# Nanobody variants against phosphoribosyl-AMP cyclohydrolase

The target was phosphoribosyl-AMP cyclohydrolase.

Target sequence: MSEITSELIEAAQQAWGNGIVRIAAAHTAGENYEQVAHDHVTTLYAYGLTPVLFKPTLAAEVQFRSTFDEALSYFVATNNACPEDKGFAIKGWTAVRFENVDILTEGTVGMAMGNYFFTTPEGDEVKVEYSFGYLLDDEGNVRINLHHSSMPYAP

Starting nanobody, numbered sequentially along the chain: QLQLVESGGGLVQAGGSLRLSCTASGSAKVMGWFRQGPGKEREFVALIYIKPGMTYYVDSVKGRFTISRDNAKNTLYLQMNSLKSEDTAVYYCAAKTTLKSLRFDYWGKGTRVTVSS

The predicted pose of the binder on its target:
Amino acid sequence: MSEITSELIEAAQQAWGNGIVRIAAAHTAGENYEQVAHDHVTTLYAYGLTPVLFKPTLAAEVQFRSTFDEALSYFVATNNACPEDKGFAIKGWTAVRFENVDILTEGTVGMAMGNYFFTTPEGDEVKVEYSFGYLLDDEGNVRINLHHSSMPYAP
Amino acid sequence: QLQLVESGGGLVQAGGSLRLSCTASGSAKVMGWFRQGPGKEREFVALIYIKPGMTYYVDSVKGRFTISRDNAKNTLYLQMNSLKSEDTAVYYCAAKTTLKSLRFDYWGKGTRVTVSS
């Protein structure tokens, strides 16, 4: 695998969204949602391979999740790495769809910016902004090395 | 306060089909099916989020079972195809009115499904 493409990035975005929905459904089902989240972060993020720049929307005290355990805490709140966490991924999200403004690629790295829309258990969508950075690992899999997420500005 | 009444259980031969129903007395955010085989713990089978309609299944029933809902009748269904002896269990309808808990809060009394070889 020699170059990252926008198609590979779109597939990674779909895998990320499907992963969030799967974690939420496992939690709702009373299944081992922490393991599902562990696999999600392991597969899709570059922790352990390269530094990961992660500032998720709901992180206020430990804003930057520099370690795997801090990222896992954000998604499922099971390990006490960041006590402020309530588990973003266990809020019952039933769908995530992406709308890229653009995807930029250069060699084995890429970046994307846009909105993703999280569907609540009530069927409503929550609009959120993202910036993602991506790289290809040695096995040719797309990994997230930058993730910044925020609410749209509300005056 | 939410009441759930299952029906449709019975004896069926392996490879056969059966459709379970569950009528609910009120609204929920999530409804689902669990089952308990002889001498086993109750296990998750399938769920549906009522408003968006998203479904989720345990791996062992994927492609064989279909959960669905008739909103007008406030009735949940489980279509069970290609039944196997390991599907023998009491099937319970369950509901959640909140997503804060790991547990379903409301349960039916169950309906027995026996799959004979």

All structures and binding outcomes here were predicted, with no measured affinities behind them.

1. The first mutant combined L to V at position 47 with K to L at position 96, and it scored far below its parent, the starting nanobody. In the parent, L47 rested against T28 and A29 of a target helix, and the nanobody's K96 also touched that threonine. The mutant could not be placed reliably on the target. A shorter valine may have failed to reach the helix, but neither edit was tested alone.

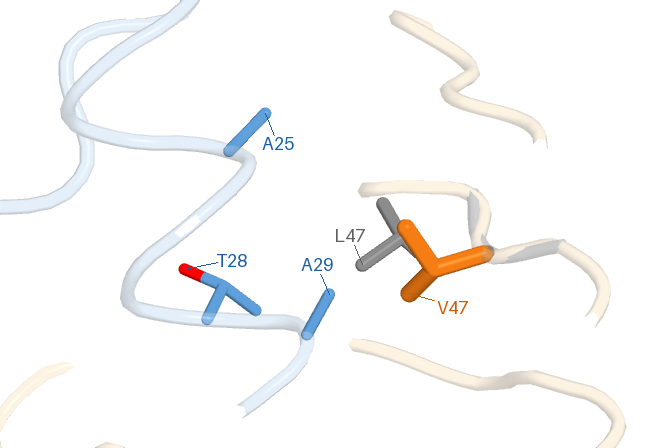
L to V at position 47, overlaid on the parent's pose, with the old side chain gray, the new one orange and target residues A25, T28 and A29 blue. The close-ups each come from a single predicted structure, whose polar contacts are dashed; some don't hold up in repeat predictions, and the text doesn't count them.

2. With P to N at position 52, predicted binding was stronger. Proline had lain against target T94 and P121. Asparagine kept the T94 contact and formed hydrogen bonds to T94 and the backbone of target T120. These bonds to the target's strands plausibly outweighed the loss of two contacts, its own with P121 and that of nanobody M54 with target V21. This mutant became the parent.

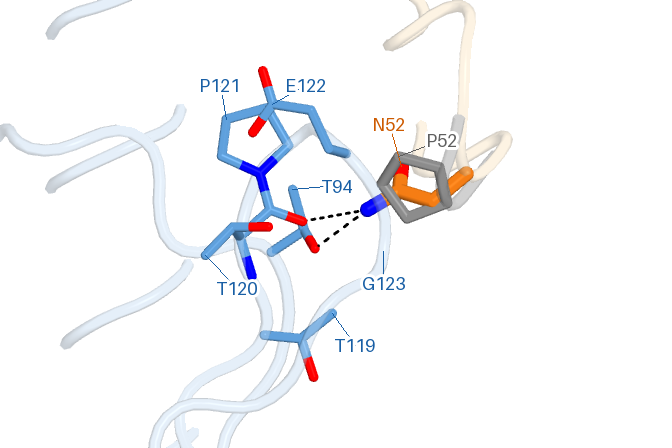
P to N at position 52, beside target T94, T120 and P121.

3. Together, Y to F at position 49 and L to I at position 99 were predicted to destabilize the complex greatly. Nanobody Y49 had hydrogen-bonded to target T28 while touching both T28 and T94, and nanobody L99 had met target P121. No dependable binding arrangement emerged for the mutant. Phenylalanine lacks tyrosine's hydroxyl, so loss of the hydrogen bond was a likely cause, although the altered branching at position 99 could also have mattered.

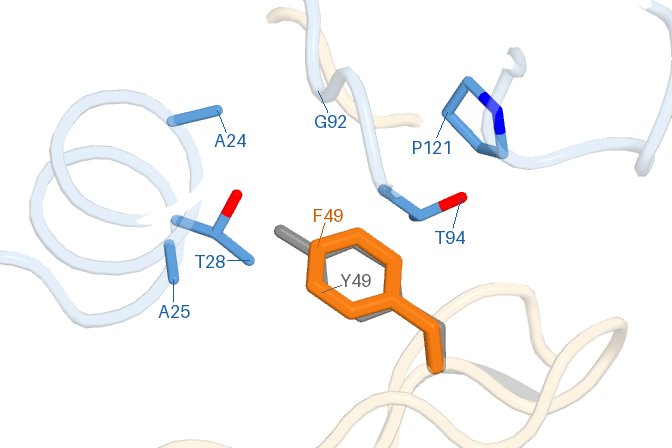
Y to F at position 49, among target T28, T94 and P121.

4. The edit K to F at position 51 made predicted binding much weaker. The lysine had lain alongside target E122, whereas the mutant's position on the target was uncertain. A flexible, positively charged side chain probably suited this acidic loop residue better than a rigid, nonpolar ring did.

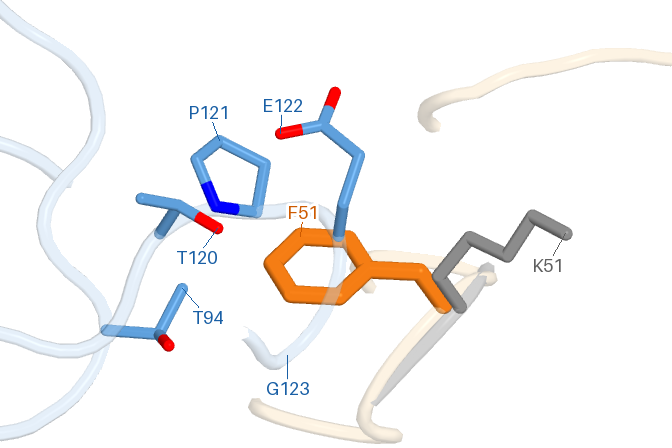
K to F at position 51, overlaid on the parent's pose near target P121, E122 and G123.

5. The mutant with L to I at position 47 scored far below the parent. Leucine had fitted against target T28 and A29, and with isoleucine there was no trustworthy model of the complex. The two side chains match in size and are both hydrophobic, which suggested that shape mattered here. Isoleucine, like the valine in mutant 1, branches next to the backbone and may have fitted poorly against the helix.

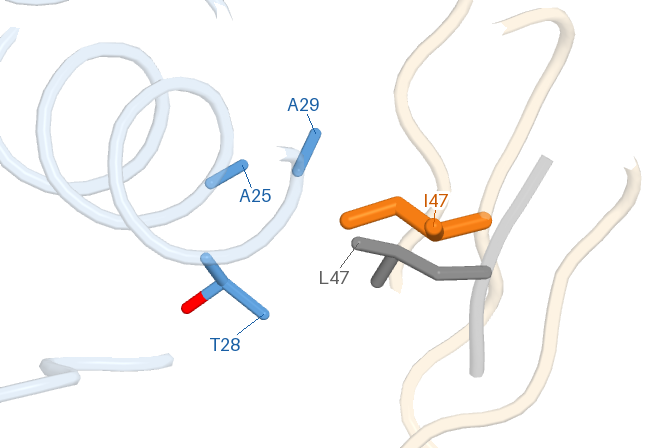
L to I at position 47, facing target A25, T28 and A29.

6. Predicted binding was weaker after Y to N at position 56. The tyrosine had covered A25, A26 and A29 on the target helix, but asparagine reached only A25. A new hydrogen bond from nanobody K96 to the backbone of target T28 did not make up the difference. The alanines offered a shallow, nonpolar surface that a broad ring probably covered better than a small amide could.

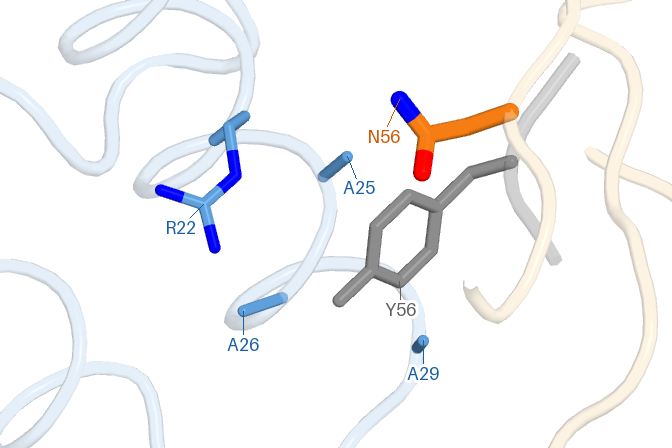
Y to N at position 56, with target R22, A25, A26 and A29.

7. Changing Y to Q at position 49 was predicted to destabilize the complex severely. The parent's tyrosine had spanned target T28 and T94 and hydrogen-bonded to T28, while the mutant had no convincing placement. Glutamine can also form hydrogen bonds, so a polar group alone appeared insufficient. The ring likely supplied both a contact surface and the reach to position the hydroxyl.

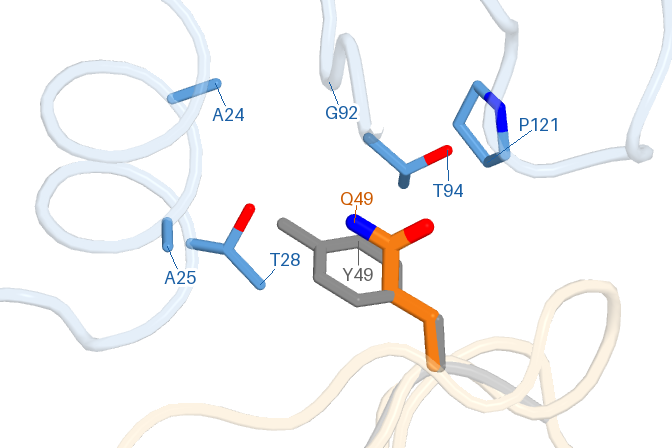
Y to Q at position 49, overlaid on the parent's pose among target T28, T94 and P121.

8. A mutant pairing N to D at position 52 with F to Q at position 104 scored far below the parent. Nanobody N52 had hydrogen-bonded to target T94 and the T120 backbone, and nanobody F104 had touched target A29. The new complex was too uncertain for its contacts to be read. Aspartate adds a negative charge and lacks asparagine's hydrogen-bond donor, while glutamine removes an aromatic surface. Either change, or both, could have been responsible.

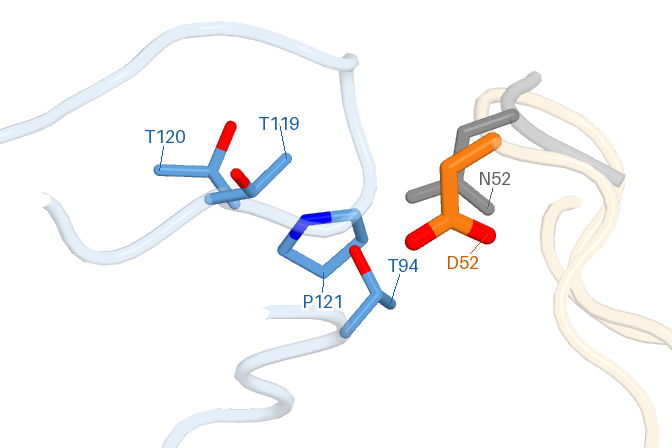
N to D at position 52, overlaid on the parent's pose beside target T94, T119, T120 and P121.

9. The combination of K to L at position 29 and N to V at position 52 was predicted to stabilize the complex. At position 29, a salt bridge to target E122 gave way to leucine lying against both P121 and E122. Valine stayed in contact with target T94 but gave up asparagine's hydrogen bonds. Elsewhere, nanobody M54 regained target V21, and nanobody L102 lost contact with target Y33. Nonpolar contact may have repaid the lost polar interactions, though the gain could not be assigned to either edit. Both were carried into the new parent.

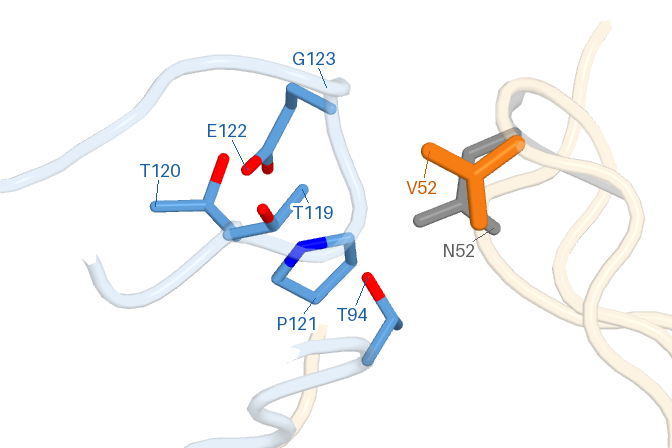
N to V at position 52, near target T94, T120 and P121.

10. With V to I at position 52, the mutant scored below the parent. Both side chains touched target T94, so the contacts did not explain the difference. Isoleucine's extra carbon found no new partner and may have crowded the site.

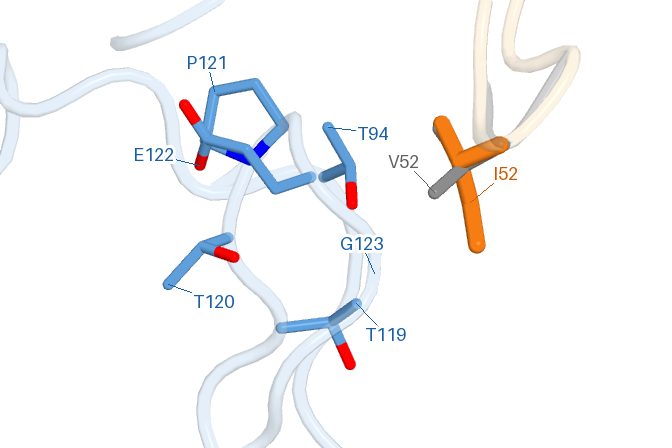
V to I at position 52, with target T94 and the stretch from T119 to G123.

11. Introducing L to P at position 47 and Y to H at position 56 left predicted binding far weaker. Between them, the parent's two residues had covered target A25, A26, T28 and A29, and the mutant could not be positioned with any certainty. Proline may have distorted the nanobody backbone, and histidine offered the alanines a smaller, more polar ring. Their effects were not separated, although both positions had been sensitive to single edits.

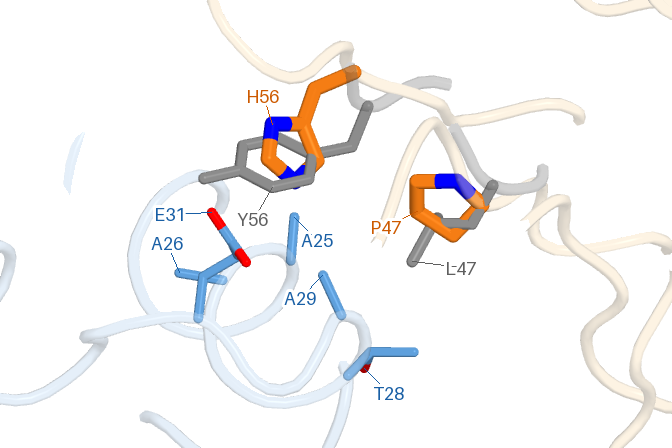
Y to H at position 56 and L to P at position 47, overlaid on the parent's pose by target A25, A26, T28, A29 and E31.

12. The mutant carrying M to T at position 54 scored above the parent. Methionine had touched target V21 and T94. Threonine gave up V21, stayed against T94 and added a hydrogen bond to its backbone. A short hydroxyl-bearing side chain probably suited the accessible backbone of this strand, and it had less flexibility to lose on binding. The edit was kept in the parent.

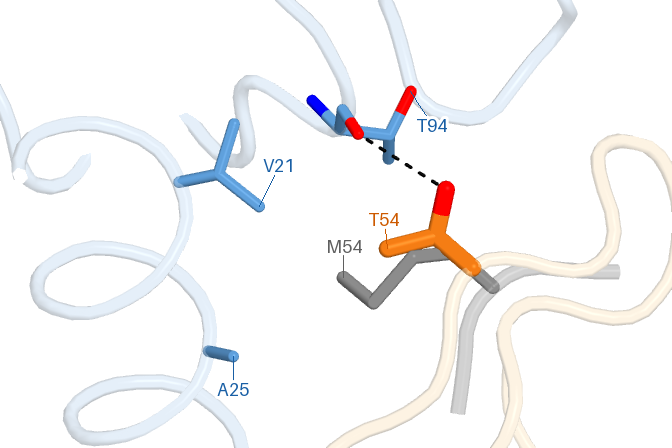
M to T at position 54, near target V21, A25 and T94.

13. Predicted binding was much weaker with L to G at position 29 and T to Y at position 54. Glycine made no lasting contact where leucine had met target P121 and E122. Tyrosine lay against target V21 and A25 on the helix, and the contact and hydrogen bond with target T94 were gone. Both losses plausibly contributed, in unknown shares.

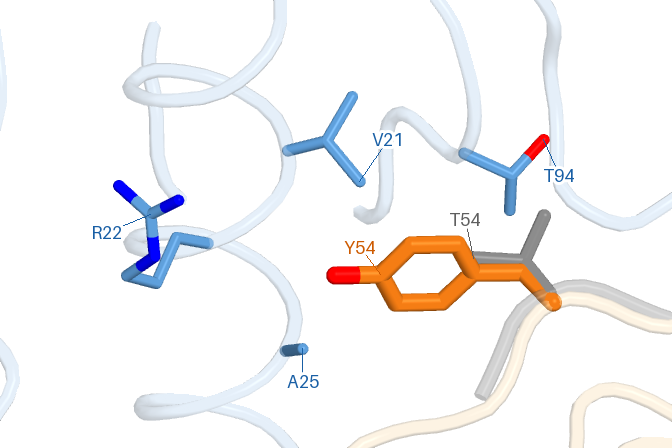
T to Y at position 54, with target V21, R22, A25 and T94.

14. The single edit V to Y at position 52 was predicted to destabilize the complex greatly. Valine had sat against target T94, and no reliable bound structure was obtained with tyrosine. Alongside the milder setback with isoleucine, this suggested that there was little room for a larger side chain.

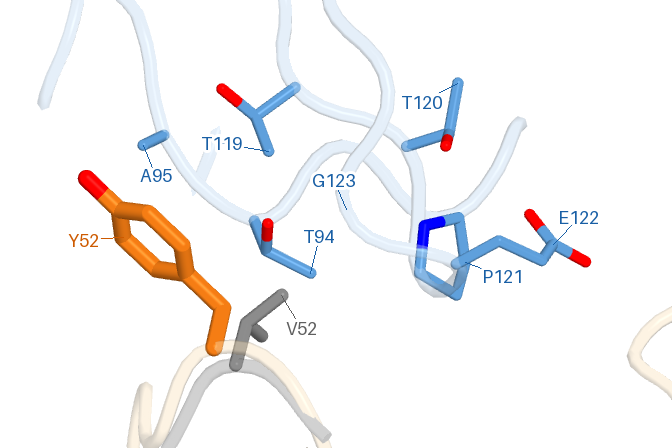
V to Y at position 52, beside target T94, A95, T120 and P121.

15. A mutant with V to P at position 52 and T to V at position 54 scored far below the parent. Both new residues still touched target T94, but the hydrogen bond to its backbone disappeared. Valine resembles threonine with a methyl in place of the hydroxyl, which pointed to that bond as important. The return of proline could also have contributed.

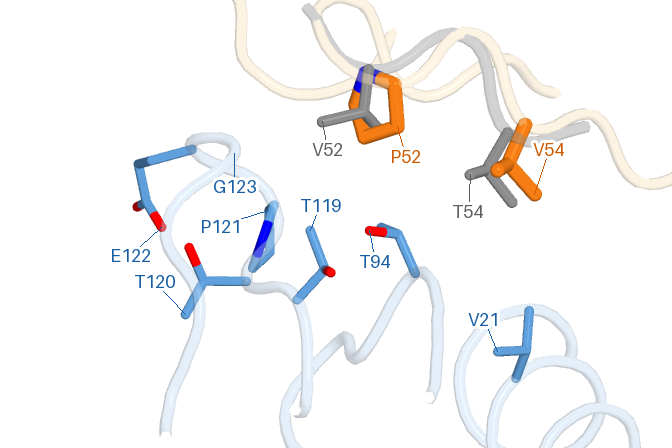
V to P at position 52 and T to V at position 54, near target V21, T94, T120 and P121.

The best design of the series was mutant 12, which scored far above the starting nanobody and had a confidently predicted interface. It differed from the start by K to L at position 29, P to V at position 52 and M to T at position 54.

Its sequence: QLQLVESGGGLVQAGGSLRLSCTASGSALVMGWFRQGPGKEREFVALIYIKVGTTYYVDSVKGRFTISRDNAKNTLYLQMNSLKSEDTAVYYCAAKTTLKSLRFDYWGKGTRVTVSS

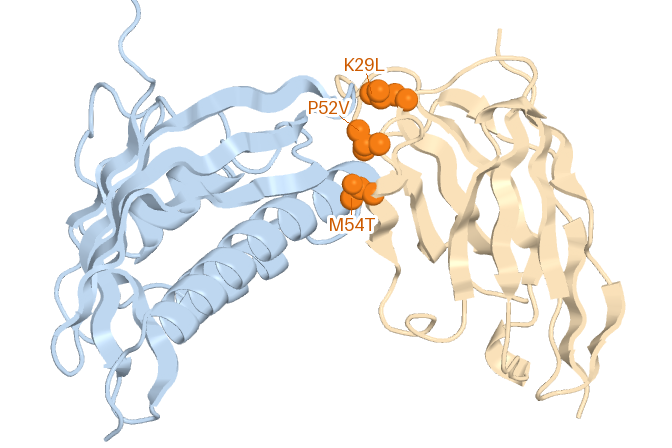
The whole final complex, with the target pale blue, the nanobody pale orange and the side chains that differed from the start as orange spheres.

On the target helix, the predictions favored nonpolar side chains of particular shapes. These were leucine at nanobody position 47, against target T28 and A29, and tyrosine at position 56, across target R22, A25, A26 and A29. They also favored tyrosine at position 49, which hydrogen-bonded to target T28 and reached across to T94 and P121. Around target T94, the best-scoring combination was a compact valine at position 52 and a threonine at position 54 bonded to the target backbone. At the target's P121 and E122 loop, it was lysine at position 51 and leucine at position 29, although the leucine was never tested alone.

The predictions disfavored branching next to the backbone at position 47, amides in place of the tyrosines at positions 49 and 56, phenylalanine at position 51, and enlarging the valine at position 52 to isoleucine or tyrosine. Removing the hydroxyl at position 49 or 54 also looked costly, though the closest comparisons each included a second edit.